# Swapping residues in a nanobody against a putative gamma-glutamylcyclotransferase

The target is a putative gamma-glutamylcyclotransferase from Desulforhopalus sp. IMCC35007.

Target sequence: MPNSYDMMQAMELLTSPLKFYFFPMTMSNLFTYGSLMCADIMYQVSGQQPIHQAAYLDDYFCSQMHDETYPGIAPSDGNRVKGVLYLNLDHLALSRLDSFEGEYYERKEVSVLTESCGQVLAMAYIIKPQFRHLMTGTPWNYEQFLHTGKRQFEMNYLGFTRI

Starting nanobody: QVQLVESGGGLVQAGGSLRLSCAASGYISSIFQIGWFRQAPGKEREGVAAMSWNGSQTLYADSVKGRFTISRDKGKNTVYLQMDSLKPEDTATYYCAAGTSPESPAAYDQWGQGTQVTVSS

Predicted starting complex, target first:
């Protein structure tokens, strides 16, 4: 039976121009600032229970979206977004998250400040420039979402009843 | 609601091994993640190792990668930190911590009292 060491060596020998075909699925960190800050929503959407921690994204602004219970972010010098960093999501989880977020957002690499005082590279869903007119400019309020919006969001977008 | 009790600390010579245990009790179904942290005198608390409660992910600080292993006994709600090739700089109070609040951005909201590990040179 081949062991993991033999498999790694075989992959390296076979993959000089074709490495991307044999690489493990990409693992990515994800910074979240809205509904996905709730670990239960993250699990329901992504199918993963990722390790997570509090984090901040500098030079972005988190705005209420017109007629929606979910927010968007866009670059904004001097502002800071408070959120949750999820670690090591696999490709399937990211594909599910991409489908969940939909057409207004693009997934881009950002640098976030973690509770351990370190900068960490992560992906974030950022409102595409052509859809920024949908951002109201009113700061989005996570605590208000928890009190008044979460149940409606779950019924509208996740199709389940909370117990 | 979740209670965490660490055990297994002690005095060990450099190059030696210890296994720490963290027994979880109470509202276990609320746990999403669990980890080991350490704090040496005069230093800030730092993360050592963490795992998702279902076991699908594990993470390690660079300083312990390859020497420490986090694991969970599925049947006993006990989490372990196997510490091999110990160094004097591993000397610290070790804490077990759990994340239980899915809506809170706080990653670890339940903490044990800690167990001392001392590595002599």
């Amino acid at each position: 039976m081949p062991n993991s060491y033999d498999m790694m060596q075989a992959m390296e020998l076979l993959t000089s121009p074709l490495k991307f075909y044999f690489f493990p699925m990409t693992m990515s960190n994800l910074f979240t600032y809205g509904s996905l800050m709730c670990a239960d929503i993250m699990y329901q959407v992504s199918g993963q229970q990722p390790i997570h921690q509090a984090a901040y994204l500098d030079d972005y602004f988190c705005s209420q979206m017109h007629d929606e219970t979910y927010p968007g972010i866009a670059p904004s010098d001097g502002n800071r977004v408070k959120g949750v960093l999820y670690l090591n999501l696999d490709h399937l989880a990211l594909s599910r998250l991409d489908s969940f977020e939909g057409e207004y957002y693009e997934r881009k690499e950002v640098s976030v400040l973690t509770e351990s005082c370190g900068q960490v590279l992560a992906m974030a869903y950022i409102i595409k420039p052509q859809f920024r007119h949908l951002m109201t400019g009113t700061p989005w309020n996570y605590e208000q979402f928890l009190h008044t919006g979460k149940r409606q969001f779950e019924m509208n977008y996740l199709g389940f009843t909370r117990i | 609601q979740v209670q965490l009790v660490e055990s297994g600390g002690g005095l060990v010579q450099a190059g030696g091994s210890l296994r720490l245990s963290c027994a979880a009790s109470g509202y276990i179904s609320s746990i999403f993640q669990i980890g080991w942290f350490r704090q040496a005198p005069g230093k800030e608390r730092e993360g050592v190792a963490a795992m998702s409660w279902n076991g699908s992910q594990t993470l390690y600080a660079d300083s312990v990668k390859g020497r420490f292993t986090i694991s969970r006994d599925k049947g006993k709600n006990t989490v372990y930190l196997q510490m091999d090739s110990l160094k004097p700089e591993d000397t610290a109070t070790y804490y077990c911590a759990a994340g239980t609040s899915p809506e809170s951005p706080a990653a670890y909201d339940q903490w044990g009292q800690g167990t001392q590990v001392t590595v002599s040179s």

All structures here are predicted, and each effect on binding is computed from the modelled interface rather than measured.

## Trial 1: E103L

The binder with E103L is predicted to underperform the starting design by a wide margin. In CDR3, E103 forms a salt bridge with the target's K150, rests against L146 and hydrogen-bonds to Y142 through its backbone. It also sits near the target's like-charged D40. Leucine would remove that repulsion along with the salt bridge, but leaves no reliable binding pose, suggesting the bridge matters more. The starting design remains the incumbent.

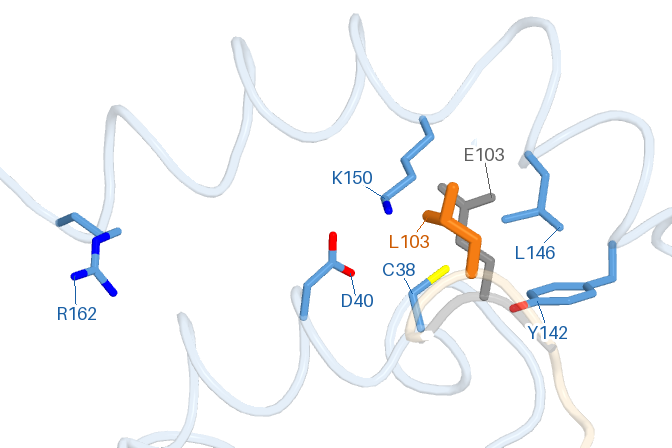
E103L, with the old side chain in gray, the new one in orange and target residues including D40, Y142, L146 and K150 in blue. Throughout, dashed lines are the polar contacts of just the one model drawn; the description keeps to bonds found in a majority of the models.

## Trial 2: Q57L/T58S

Predicted affinity following Q57L/T58S turns out far lower. In CDR2, Q57 lies against the target's P50 and I51 and hydrogen-bonds to the backbone of I51, L87 and N88, while the binder's T58 only grazes I51. The variant cannot be placed with confidence. Leucine's side chain cannot make those bonds, a plausible cause, though neither swap is tested alone.

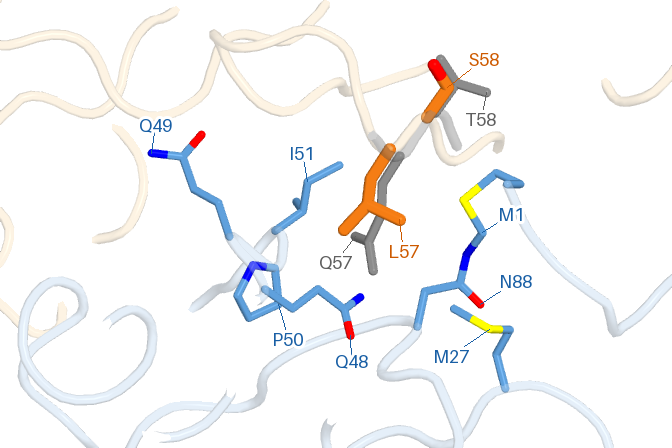
Q57L/T58S, with target residues including P50, I51 and N88.

## Trial 3: S52H

Following S52H, modelled binding to the target is sharply reduced. The binder's S52, in CDR2, makes only glancing contact with the target's Q49 and I51, yet histidine here leaves no convincing complex. The ring may be too large for the space, or the loop may rely on serine for its shape.

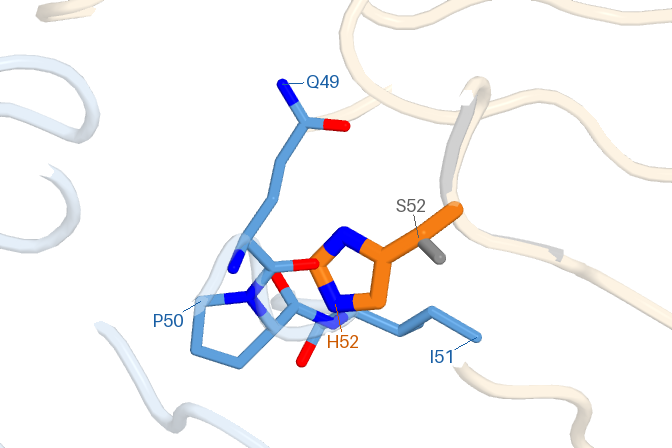
S52H laid onto the earlier design's pose, beside the target's Q49, P50 and I51.

## Trial 4: L59V

The binder with L59V is predicted to outbind the incumbent. Leucine at this CDR2 position nestles against the target's hydrophobic I51 and L87, and the shorter valine touches the same residues. Both suit a greasy patch, so the contacts do not explain the gain. L59V is carried forward.

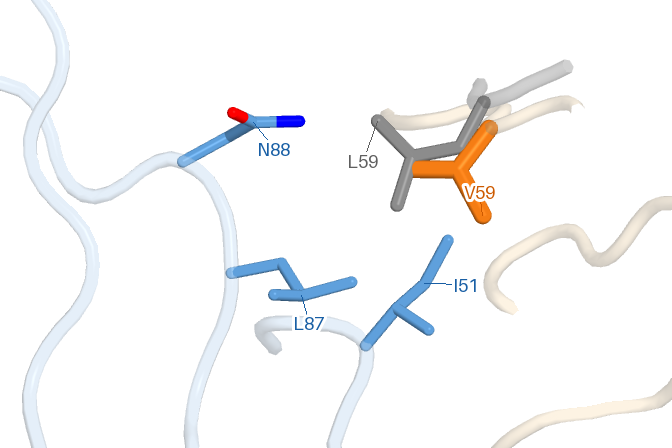
L59V beside the target's I51, L87 and N88.

## Trial 5: Q33W

Computed affinity after Q33W comes out much lower. In CDR1, Q33 leans on the target's H52 and hydrogen-bonds to both its side chain and its backbone. With tryptophan, no dependable pose emerges. Glutamine's amide can both donate and accept hydrogen bonds, an arrangement the bulky indole probably cannot reproduce.

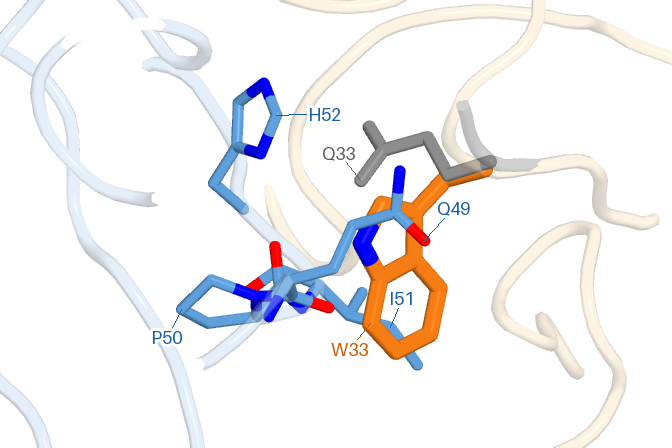
Q33W overlaid on the earlier design's pose, with the target's Q49, P50, I51 and H52.

## Trial 6: S52D

Following S52D, predicted binding falls steeply. Serine's light touch on the target's Q49 and I51 again gives way to an uncertain pose. Aspartate and histidine differ in chemistry but are both larger than serine, which hints that this CDR2 position has little room to spare.

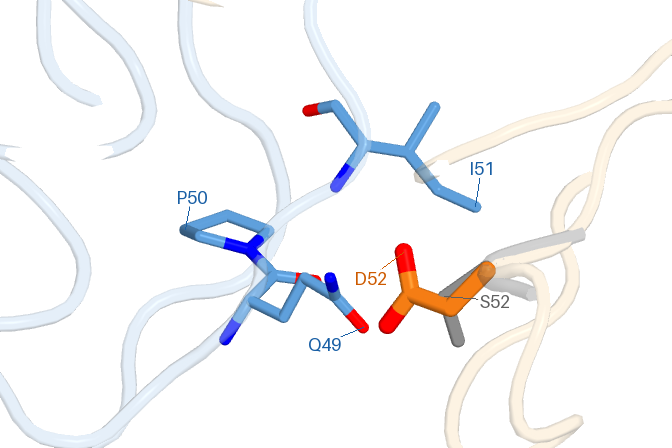
S52D laid onto the earlier design's pose, near the target's Q49, P50 and I51.

## Trial 7: A107H

The binder with A107H is expected to fall far short of the incumbent. In CDR3, A107 sets its methyl group against the target's H52 and Q53. The histidine variant has no trustworthy placement, perhaps because a ring crowds a spot where the loop runs close to the target.

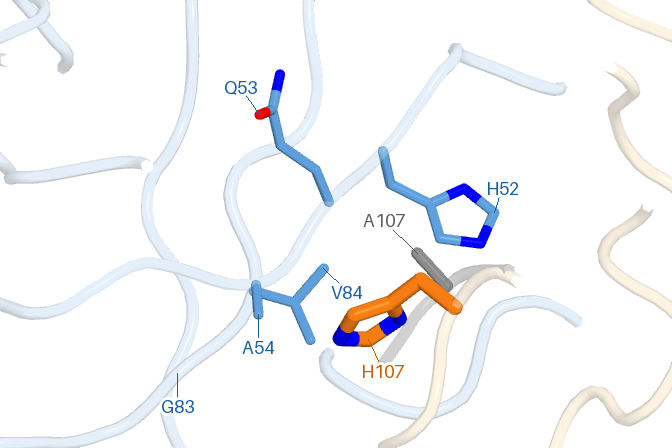
A107H, with target residues including H52, Q53 and A54.

## Trial 8: P105L/A106G

Predicted affinity following P105L/A106G turns out higher. In the incumbent's CDR3, P105 rests on the target's M37. Leucine keeps that contact, reaches K82, V84 and Y142, and makes a backbone-to-backbone hydrogen bond with A54, plausibly using the amide hydrogen that proline lacks. The binder's residue 106 shifts from brushing the target's A54 to brushing H52 and Q53.

Elsewhere, the binder's W53 and N54 gain backbone hydrogen bonds to the target's Q49, and N54 also settles against it. The binder's V59 loses the target's L87, and A107 lets go of H52 and Q53. Neither swap can be credited alone, and both join the incumbent.

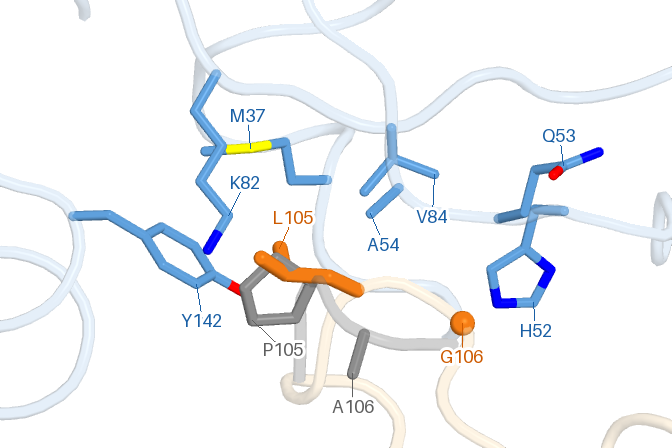
P105L/A106G, with target residues including M37, A54, K82, V84 and Y142.

## Trial 9: V59S/E103F

Following V59S/E103F, modelled binding is greatly reduced. The binder's V59 sits against the target's I51, and E103 pairs with the target's K150. Serine gives up hydrophobic surface, phenylalanine gives up the charge, and the variant finds no credible pose. Either loss, or both, could be responsible.

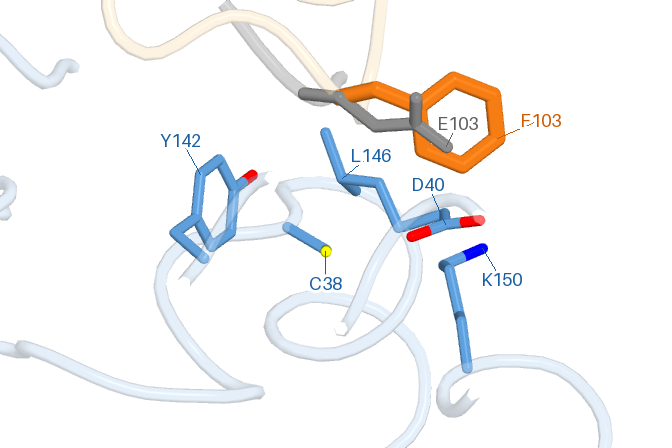
E103F, with target residues including D40, Y142, L146 and K150.

## Trial 10: E103Q

The binder with E103Q is predicted to underperform the incumbent badly. Glutamine is nearly glutamate's shape but neutral. It keeps the backbone hydrogen bond to the target's Y142 and the contact with L146, but loses the salt bridge to K150. The binder's W53 and N54 also lose their hold on the target's Q49. So conservative a swap gives the clearest sign that position 103 needs its negative charge.

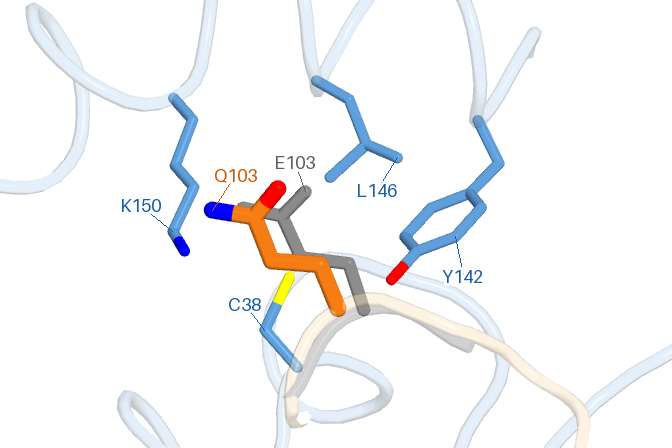
E103Q beside the target's C38, Y142, L146 and K150.

## Trial 11: N54W

Computed affinity following N54W turns out far lower. In CDR2, N54 lies against the target's Q49 and hydrogen-bonds to it through its own backbone. Tryptophan could in principle keep a backbone bond, yet its complex is uncertain. Its bulk may disturb the turn that holds this stretch in place.

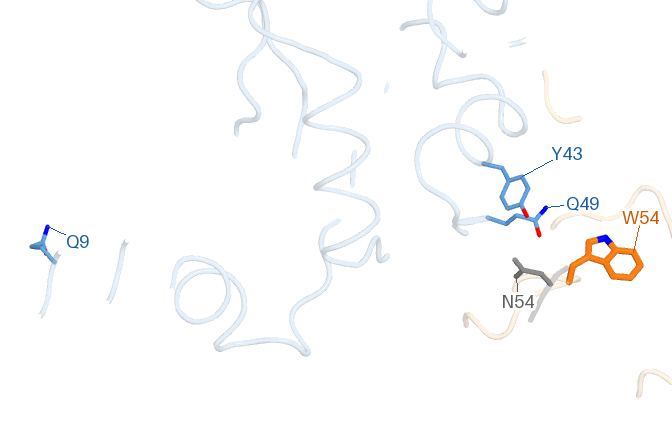
N54W, with the target's Q9, Y43 and Q49.

## Trial 12: L105Y

Following L105Y, predicted binding to the target is enhanced. Tyrosine retains leucine's contacts with the target's M37, K82, V84 and Y142, as well as the backbone bond with A54, and now also presses against A54 and G83. The broad aromatic ring seems to fill this largely hydrophobic patch more completely. L105Y joins the incumbent.

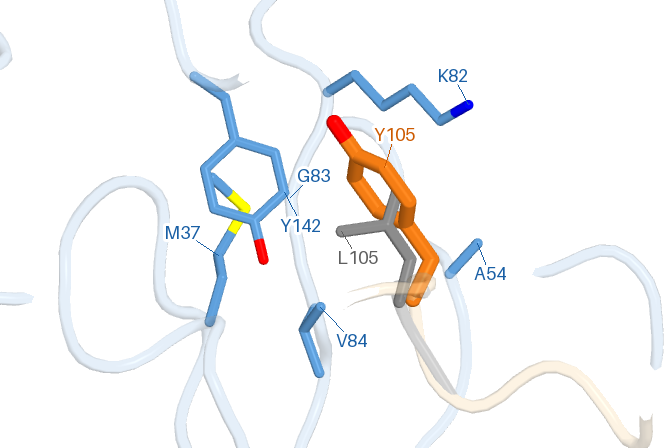
L105Y among the target's M37, A54, K82, G83, V84 and Y142.

## Trial 13: P102A/Y105D

The binder with P102A/Y105D is expected to trail the incumbent by a long way. At CDR3 position 102, alanine keeps proline's backbone bond with the target's A39 and its contact with D40, but no longer packs against A39. Aspartate at 105 gains a salt bridge with the target's K82 while losing the rest of the patch and the bond to A54. The new charge pair appears to be poor compensation, although the swaps' effects cannot be separated.

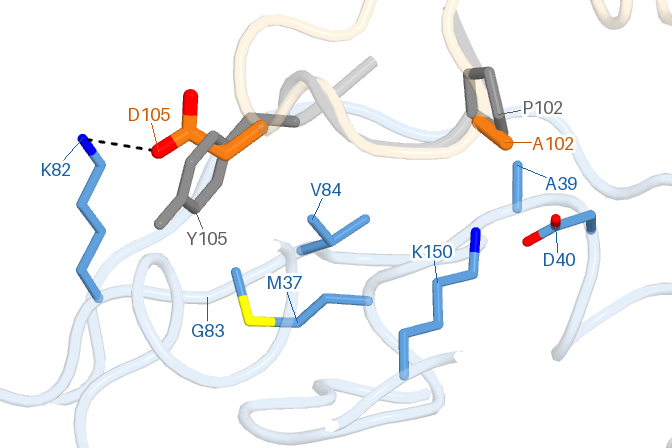
P102A/Y105D, with target residues including M37, A39, D40, K82 and V84.

## Trial 14: S104V

Modelled affinity after S104V comes out much lower. Neither residue at this CDR3 position touches the target consistently, so direct contacts offer no explanation. Elsewhere, the binder's N54 loses its bond to the target's Q49, and Q57 loses its contact with P50 and its bond to L87. The binder's V59 and A107 regain the target's L87 and H52, respectively. Valine may reshape the loop and shift how the whole nanobody sits.

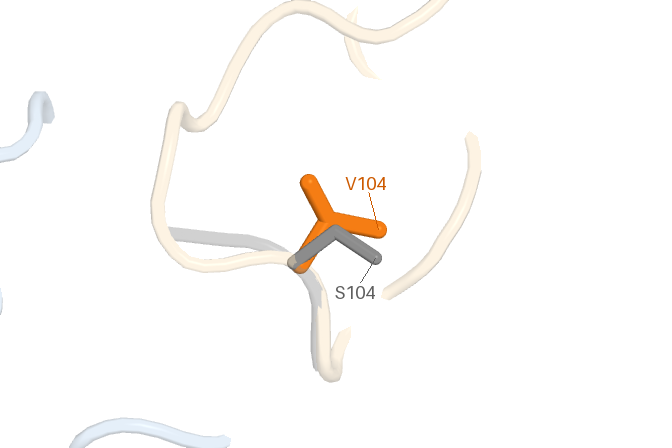
S104V, with no target residue near enough to be drawn.

## Trial 15: Y105V

Following Y105V, predicted binding is strongly reduced. Valine still touches the target's M37, A54, K82, V84 and Y142, but loses G83 and the backbone bond with A54. New contacts from the binder's Q33 to the target's I51, and from A107 to H52, do not make up for it. Hydrophobicity alone seems insufficient, and a short, beta-branched side chain may seat the backbone less well. Y105 stays.

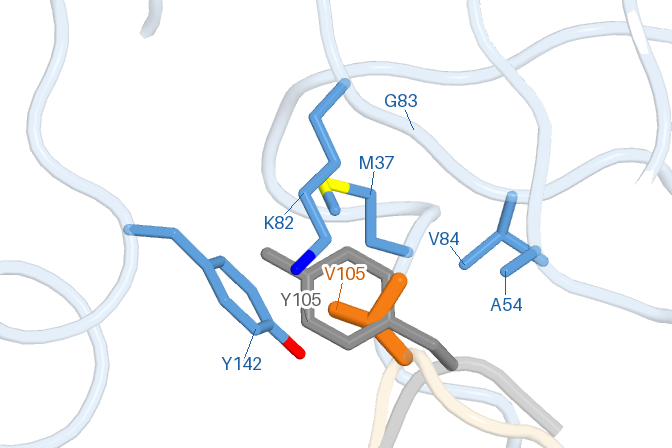
Y105V among the target's M37, A54, K82, G83, V84 and Y142.

## The final design: L59V/P105Y/A106G

The best design carries L59V/P105Y/A106G, with tyrosine reached by way of leucine. It is predicted to bind far better than the starting nanobody, and its interface is modelled with confidence.

Final sequence: QVQLVESGGGLVQAGGSLRLSCAASGYISSIFQIGWFRQAPGKEREGVAAMSWNGSQTVYADSVKGRFTISRDKGKNTVYLQMDSLKPEDTATYYCAAGTSPESYGAYDQWGQGTQVTVSS

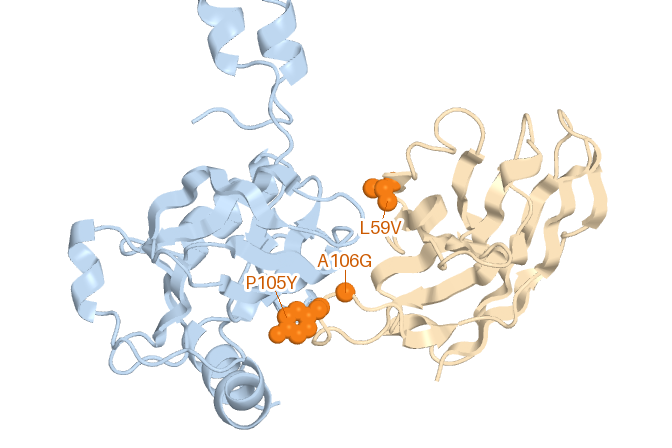
The whole final complex, with the target in pale blue, the binder in pale orange and the side chains that differ from the start as orange spheres.

## What this target wants from a binder

In CDR3, the predictions favor a large, mostly hydrophobic side chain at 105, with tyrosine the best of those tried. It covers the target's M37, A54, K82, G83, V84 and Y142 while its backbone bonds to A54. They also favor a negatively charged glutamate at 103, paired with the target's K150. The binder's P102 holds the loop against the target's A39 and D40, and G106 is retained, though neither is tested alone.

In the other loops, the predictions favor keeping the amide residues: Q33 on the target's H52, N54 on its Q49 and, on the evidence of a paired swap, Q57 along the backbone of its I51, L87 and N88. A compact hydrophobic valine at 59 suits the target's I51. The binder's F32, never varied, lies against the target's A39, D40 and Q49.

The predictions disfavor removing the charge at binder position 103, shrinking 105, or adding bulk at 33, 52, 54 or 107. They also favor leaving the serines at 52 and 104 alone: although these make little or no contact with the target, every replacement tried costs a great deal of predicted affinity.